User: Which surface does this nanobody cover on its target, a SixA phosphatase family protein from Microbacterium?

Target: MIRLTIARHAKSDWSDGALSDHDRPLNRRGERDAPLMAARLTEADVHPAVLLSSTAVRALTTARVFGDALGLPVDARQDLYGASADELLSAATSSGADDVMIVAHDPGMTDLAGRLSRGRIDRMPTCAIATFAWETDDWTLVDAIEPASWDHLTPR

Starting nanobody: QVQLVESGGGLVQAGGSLRLSCAASGFTISRALVHWYRQAPGKEREWVAAIIPKTGSPHYADSVKGRFTISRDNAKNTVYLQMNSLKPEDTAVYYCNVIRFLSPTDYYEYWGQGTQVTVSA

Predicted starting complex, target first:
């Protein structure tokens, strides 16, 4: 069985105009939402083998909260910064694991969630988490077949 | 019936330490998400720290990181906030906030009454 958990980073702070986009931190809401959503992952029995994240500060900060809750190190990847839906899925398939979590950005996150849910997920708001499971061991099939189950958790 | 009892506040000199307690009854605190918040007079309530259910993973706001430690004693059903190297800007009413999960999507939220921390220069 293959599982993919995808999460959009928690809400960022735009108040410091001197920071690059990559270096923008979480705002106060994002700091609250990340532990809340980490707790909901543990309530849902989400147990990935690998946790990948974009290198962007907002994504990596969110992923570290999730990793601490799940007992996993975060594998920070620059190629996940601004990654498309195809690039996100490619990162999962090349990870070497059958149960993968990725923390990254829109629009790639919303696009991938919509694709894998067959249009049932309209949007991935900040800190939203979508989990998909397929009755296969072949990553190349996950985009082609409907998942056996899926779930969508949002902070609101 | 659920109750949260906060204690440990008081007056302390800058550079001093206090330990706040949030003792829970009516539910198992290790299964809950516990936050500490604080509110200074005339300011918005500010998130300070959290401890994750089960694993007990601690998380902190940048303003307190390295000085404050959140912890949990499951036998006493109590969460603590150890506050070291206190500064006058840490002066506030400190609140325990508890999220008690029924399912991944359903939870109750509880607030304590607050405990005053005053840090003199």
């Amino acid at each position: 069985m293959i599982r993919l958990t995808i999460a959009r980073h928690a809400k960022s702070d735009w108040s410091d105009g001197a920071l690059s986009d990559h270096d923008r931190p979480l705002n106060r809401r994002g700091e609250r939402d990340a532990p809340l959503m980490a707790a909901r992952l543990t309530e849902a029995d989400v147990h990935p083998a690998v946790l990948l994240s974009s290198t962007a500060v907002r994504a990596l900060t969110t992923a570290r909260v999730f990793g601490d809750a799940l007992g996993l190190p975060v594998d920070a990847r620059q190629d996940l910064y601004g990654a498309s839906a195809d690039e996100l899925l490619s990162a999962a398939t090349s990870s070497g694991a059958d149960d993968v979590m990725i923390v990254a950005h829109d629009p790639g996150m919303t696009d991938l969630a919509g694709r894998l849910s067959r249009g049932r997920i309209d949007r991935m708001p900040t800190c939203a988490i979508a989990t998909f499971a397929w009755e296969t061991d072949d990553w190349t099939l996950v985009d082609a077949i409907e998942p056996a189950s899926w779930d969508h958790l949002t902070p609101r | 019936q659920v109750q949260l009892v906060e204690s440990g506040g008081g007056l302390v000199q800058a550079g001093g330490s206090l330990r706040l307690s949030c003792a829970a009854s009516g539910f198992t605190i290790s299964r809950a998400l516990v936050h500490w918040y604080r509110q200074a007079p005339g300011k918005e309530r500010e998130w300070v720290a959290a401890i994750i259910p089960k694993t007990g993973s601690p998380h902190y706001a940048d303003s307190v990181k390295g000085r404050f430690t959140i912890s949990r004693d499951n036998a006493k059903n109590t969460v603590y906030l150890q506050m070291n190297s206190l500064k006058p800007e840490d002066t506030a009413v400190y609140y325990c906030n508890v999220i008690r999960f029924l399912s991944p999507t359903d939870y109750y939220e509880y607030w304590g009454q607050g405990t005053q921390v005053t840090v003199s220069a």

Model: It covers a mostly helical face, where the target's P35, L36 and A39 form a nonpolar patch among charged residues such as R28, E31, R40 and E43. The target's V65 and D68 lie alongside. Numbering is sequential along each chain, with no antibody scheme. All structures and binding effects here are computed, and none has been tested experimentally.

User: In the first round, does L33->I + S57->T + P104->L improve complementarity with the target?

Model: No, predicted binding worsens greatly, and the starting design remains the baseline. In that design, the binder's L33 rests on the target's L36 and A39, S57 touches D68, and P104 lies against E43 and A44 with a backbone hydrogen bond to R40. The variant has no reliable placement, so the responsible mutation is unclear.

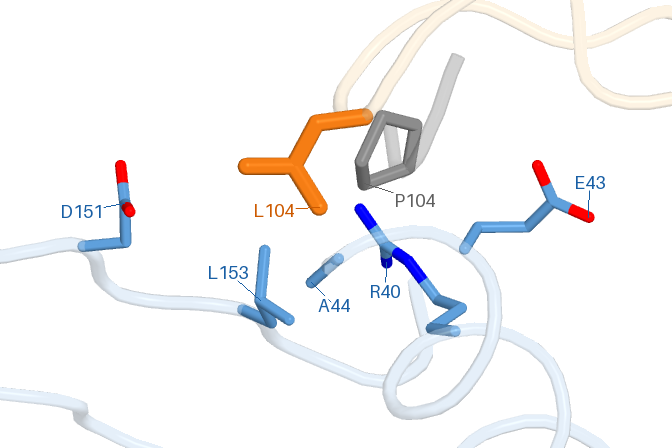
P104->L near the target's R40, E43 and A44, with the old side chain gray, the new one orange and target residues blue. In every panel, a dashed line is a polar contact in that particular model; the description keeps to bonds found in a majority of the models.

User: Does L33->P + Y107->F leave binding unchanged?

Model: No, predicted binding drops sharply, with no dependable pose, and the baseline stays. Proline could distort CDR1 where L33 meets the target's L36 and A39. In CDR3, Y107 only grazes the target's L36, so losing its hydroxyl seems milder, though the mutations are not separated.

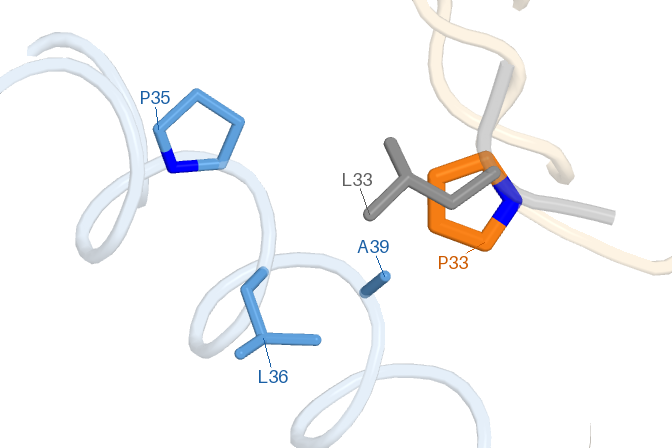
L33->P near the target's P35, L36 and A39, overlaid on the earlier design's pose.

User: Say what P58->T does to the interaction.

Model: Nothing notable; the modelled interaction holds, and the baseline keeps proline. Neither side chain at this CDR2 position makes a lasting contact with the target.

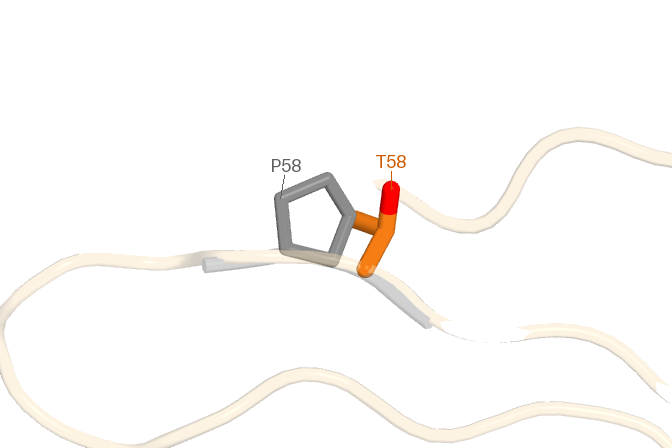
P58->T, with no target residue close enough to draw.

User: If T55->V went into the binder, would the complex be more or less stable?

Model: More stable, by prediction, so V55 joins the baseline. Replacing a hydroxyl with a methyl may suit this CDR2 position near the target's A69. However, both side chains only brush the target's D68 and A69, and the binder's H59 loses its packing on D68, so the contacts don't explain the gain.

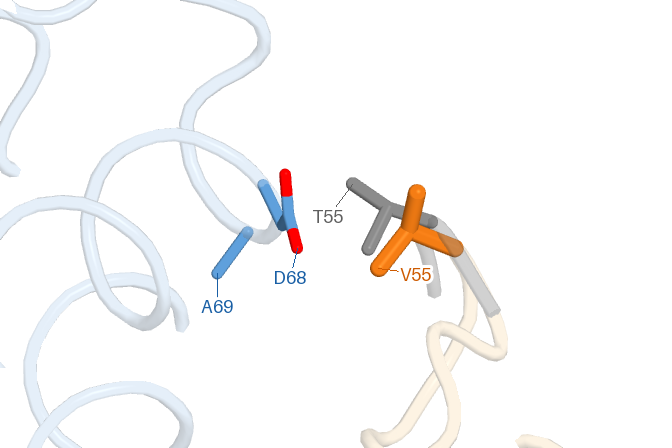
T55->V beside the target's D68 and A69.

User: Does P104->L alone improve the fit?

Model: No, predicted binding is far worse, and P104 stays. The baseline has a backbone hydrogen bond from here to the target's R40 and packing on E43 and A44, whereas the variant cannot be placed reliably. Proline's ring probably holds CDR3 in a shape that supports these contacts. This mutation could also account for the first round's decline.

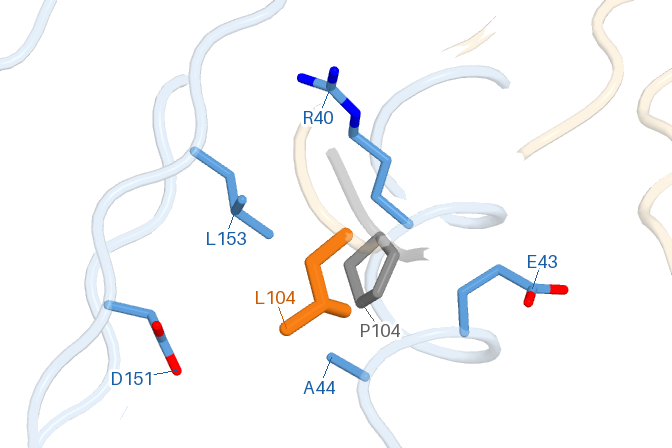
P104->L among the target's R40, E43, A44, D151 and L153.

User: Is binding unchanged by P53->I + T105->S + D106->E?

Model: No, predicted binding goes up, and all three enter the baseline. In CDR2, I53 gives up proline's contact with the target's A39. In CDR3, S105 skims the target's R40 as well as L153, while position 106 still makes no regular contact.

The larger changes are elsewhere. The binder's R31 gains a salt bridge to the target's E43, its I52 shifts from the target's P35 to A38 and A39, and its A50 also leaves P35. Removing proline may let CDR2 resettle, but no single mutation can be credited.

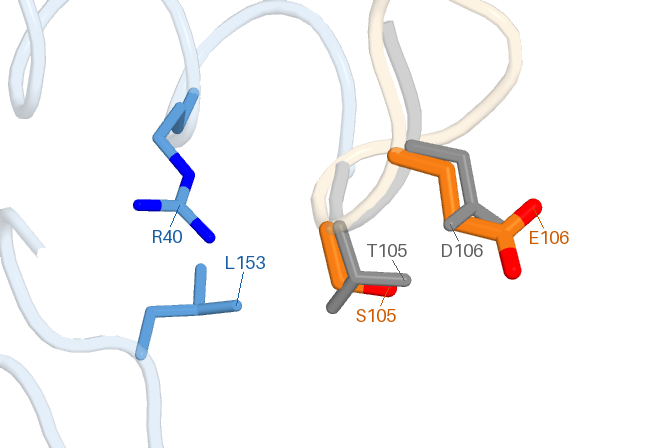
T105->S and D106->E, with the target's R40 and L153.

User: What does S57->T do to the interaction?

Model: It loosens the modelled interaction, so serine stays. In this baseline, S57 hydrogen bonds to the target's D68 and nestles against A69, whereas threonine only leans on D68. Its extra methyl may turn the hydroxyl away. The binder's W47 also loses the target's P35, and new contacts from its E46 to R28 and A50 to P35 apparently don't compensate.

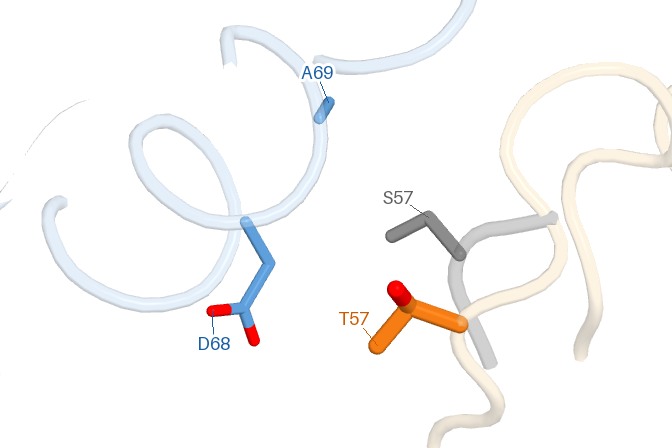
S57->T next to the target's D68 and A69.

User: With R31->E + F101->G, would the complex be more or less stable?

Model: Much less stable in the prediction, with no trustworthy pose, and neither is kept. The binder's R31 pairs with the target's E43, so glutamate there would bring like charges together. Glycine removes the CDR3 ring that covers the target's A39, R40 and E43. Either could be costly.

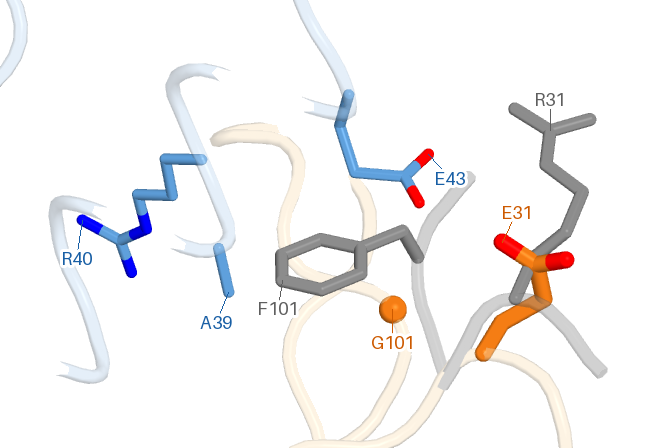
F101->G and R31->E near the target's A39, R40 and E43.

User: Does L33->I + Y107->W improve complementarity?

Model: Yes, predicted binding improves, and both join the baseline. I33 keeps leucine's contacts with the target's L36 and A39 and adds P35, so its branching seems to fit the nonpolar patch. W107 lies against the target's R40, where tyrosine has no consistent contact in the preceding baseline. A broad aromatic ring is a natural partner for arginine, though the gain cannot be divided between the mutations.

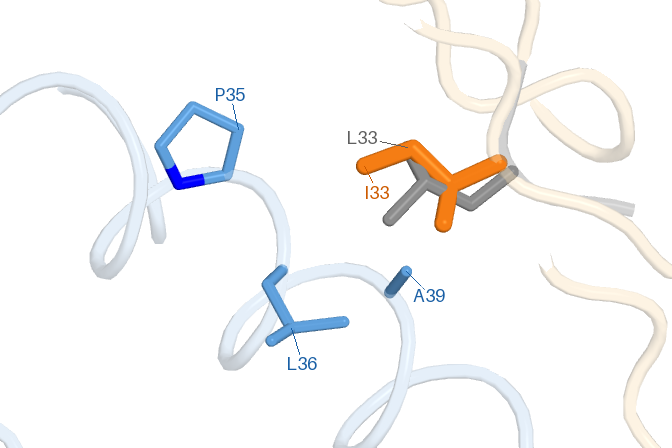
L33->I against the target's P35, L36 and A39.

User: Does I33->E leave binding as it is?

Model: No, predicted binding falls steeply, and I33 stays. No convincing pose emerges, but glutamate would presumably bury a charge against the target's P35, L36 and A39, whose side chains cannot balance it. Together with the leucine, isoleucine and proline variants, this suggests a need for a hydrophobic side chain on an undistorted backbone.

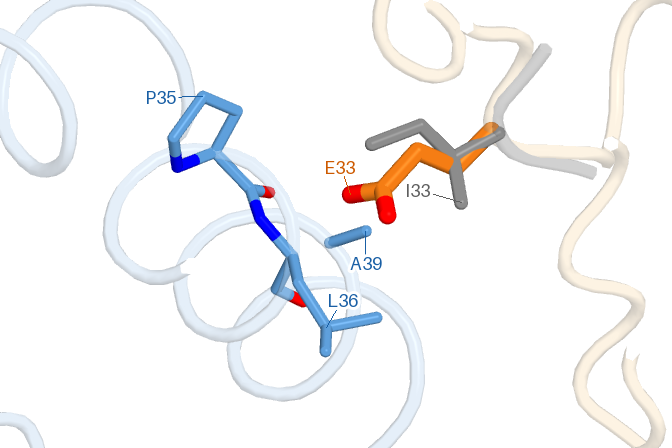
I33->E by the target's P35, L36 and A39.

User: Say what R31->K + P104->I + W107->D does to the interaction.

Model: It is predicted to loosen it greatly, so the baseline stands. The binder's K31 still touches the target's E43 but loses the salt bridge. I104 contacts the target's A44, D151 and L153, without proline's packing on E43 or the backbone hydrogen bond to R40. D107 trades packing on R40 for a salt bridge.

The binder's K54 and F101 also gain packing on the target's T42 and L36, respectively, but these additions evidently fall short. Losing P104 is a plausible cause, given the leucine result, though it is not isolated here.

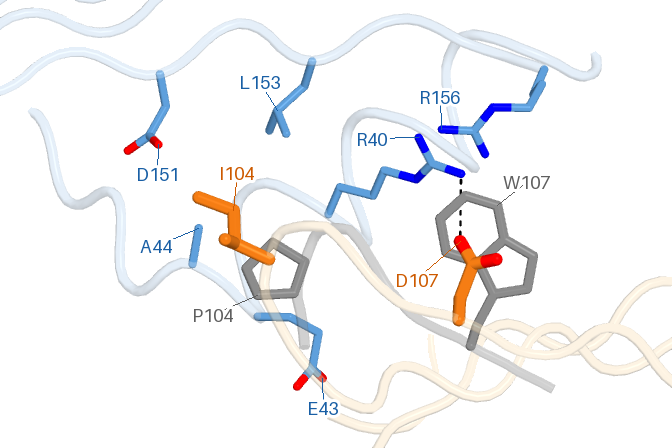
P104->I and W107->D, with the target's R40, E43, A44, D151 and L153.

User: Would K54->Y make the complex more or less stable?

Model: Far less stable, as modelled, and lysine stays. In CDR2, K54 hydrogen bonds to the backbone of the target's T42. Tyrosine instead bonds to the target's A39 backbone, T42 and E43, and packs on E43, so the contacts alone don't explain the drop. Perhaps lysine's positive charge matters near the target's acidic E43 and D45.

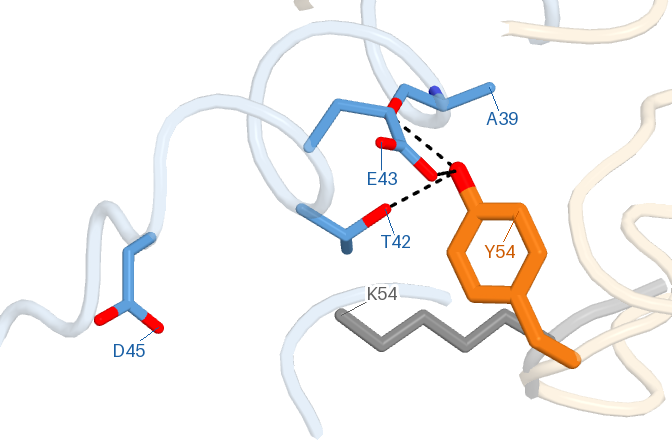
K54->Y near the target's A39, T42, E43 and D45.

User: Does R31->P + S105->R improve the fit at the interface?

Model: No, predicted binding is about the same, and neither is carried forward. The binder's P31 touches the target's E43 without a salt bridge, and its V55 loses a contact it has by now made with A69. Where serine only skims the target, R105 forms a salt bridge with D151, hydrogen bonds to the H152 backbone and packs on L153. Gains and losses may cancel.

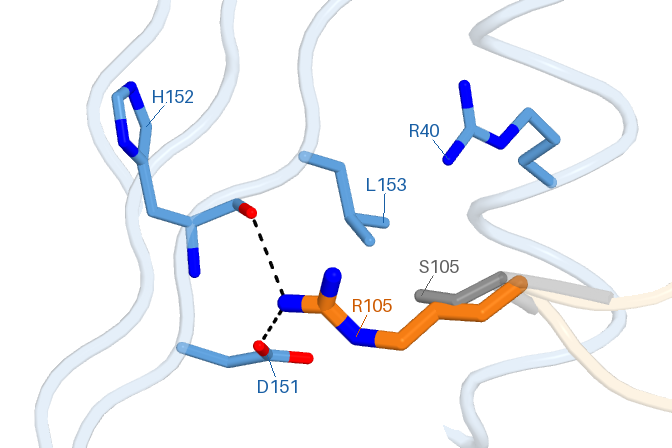
S105->R with the target's R40, D151, H152 and L153.

User: Does F101->R leave binding unchanged?

Model: No, predicted binding goes down sharply, and F101 stays. The variant has no credible placement. Phenylalanine covers the target's A39, R40 and E43, probably using the nonpolar stems of the charged residues. Arginine might pair with E43, but would also approach the positive R40. As the glycine variant hints, this site seems to want nonpolar bulk.

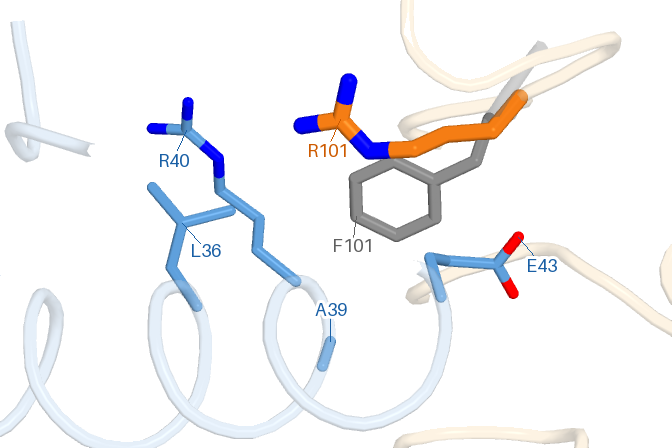
F101->R near the target's L36, A39, R40 and E43, overlaid on the earlier design's pose.

User: How does R31->E + I52->D affect the interaction?

Model: It loosens the predicted interaction severely, leaving the pose uncertain and the baseline unchanged. Glutamate at binder position 31 would again face the target's E43, while aspartate would put a charge where I52 rests on the target's A38 and A39. Both look unfavorable, but neither is tested alone.

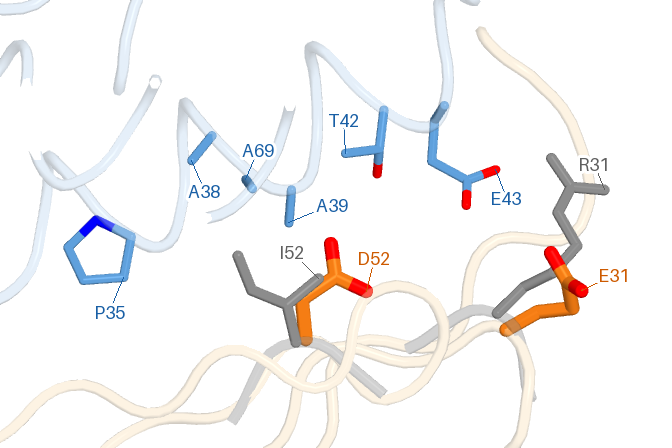
I52->D and R31->E near the target's A38, A39 and E43, overlaid on the earlier design's pose.

User: Which design is best overall?

Model: The one carrying L33->I + P53->I + T55->V + T105->S + D106->E + Y107->W. It is predicted to bind far better than the start, with a confidently modelled interface.

Final nanobody: QVQLVESGGGLVQAGGSLRLSCAASGFTISRAIVHWYRQAPGKEREWVAAIIIKVGSPHYADSVKGRFTISRDNAKNTVYLQMNSLKPEDTAVYYCNVIRFLSPSEWYEYWGQGTQVTVSA

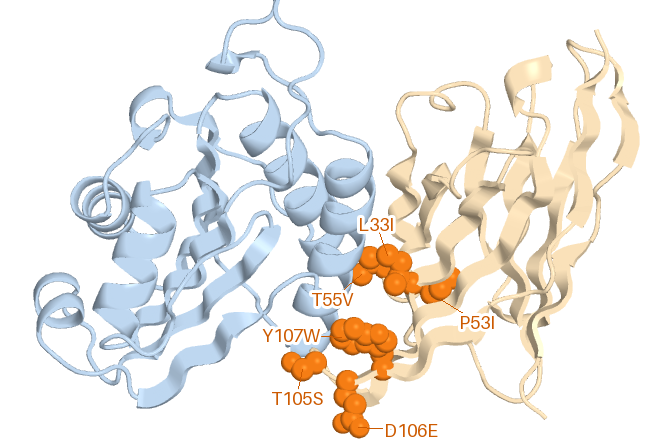
The whole final complex, with the target pale blue, the binder pale orange and side chains that differ from the start as orange spheres.

User: What does this target want from a binder?

Model: The predictions favor hydrophobic cover for the target's P35, L36, A38 and A39, supplied by the binder's I33 and I52, with W47 and H59 also on P35. In CDR3, they favor aromatic rings at F101 and W107 against the target's R40, and proline at 104 for its backbone hydrogen bond.

Around that core, they favor the binder's R31 facing the target's E43, K54 reaching the T42 backbone, and small residues, V55 and S57, near D68 and A69. The framework's E44 adds a salt bridge to the target's R28, although no round probes it.

They disfavor charge at binder positions 33 and 101, replacing P104, tyrosine at 54 and threonine at 57. Acidic residues at 31 and 52 are also suspect, though seen only in combinations. An added hydrogen bond or salt bridge does not by itself bring better predicted binding.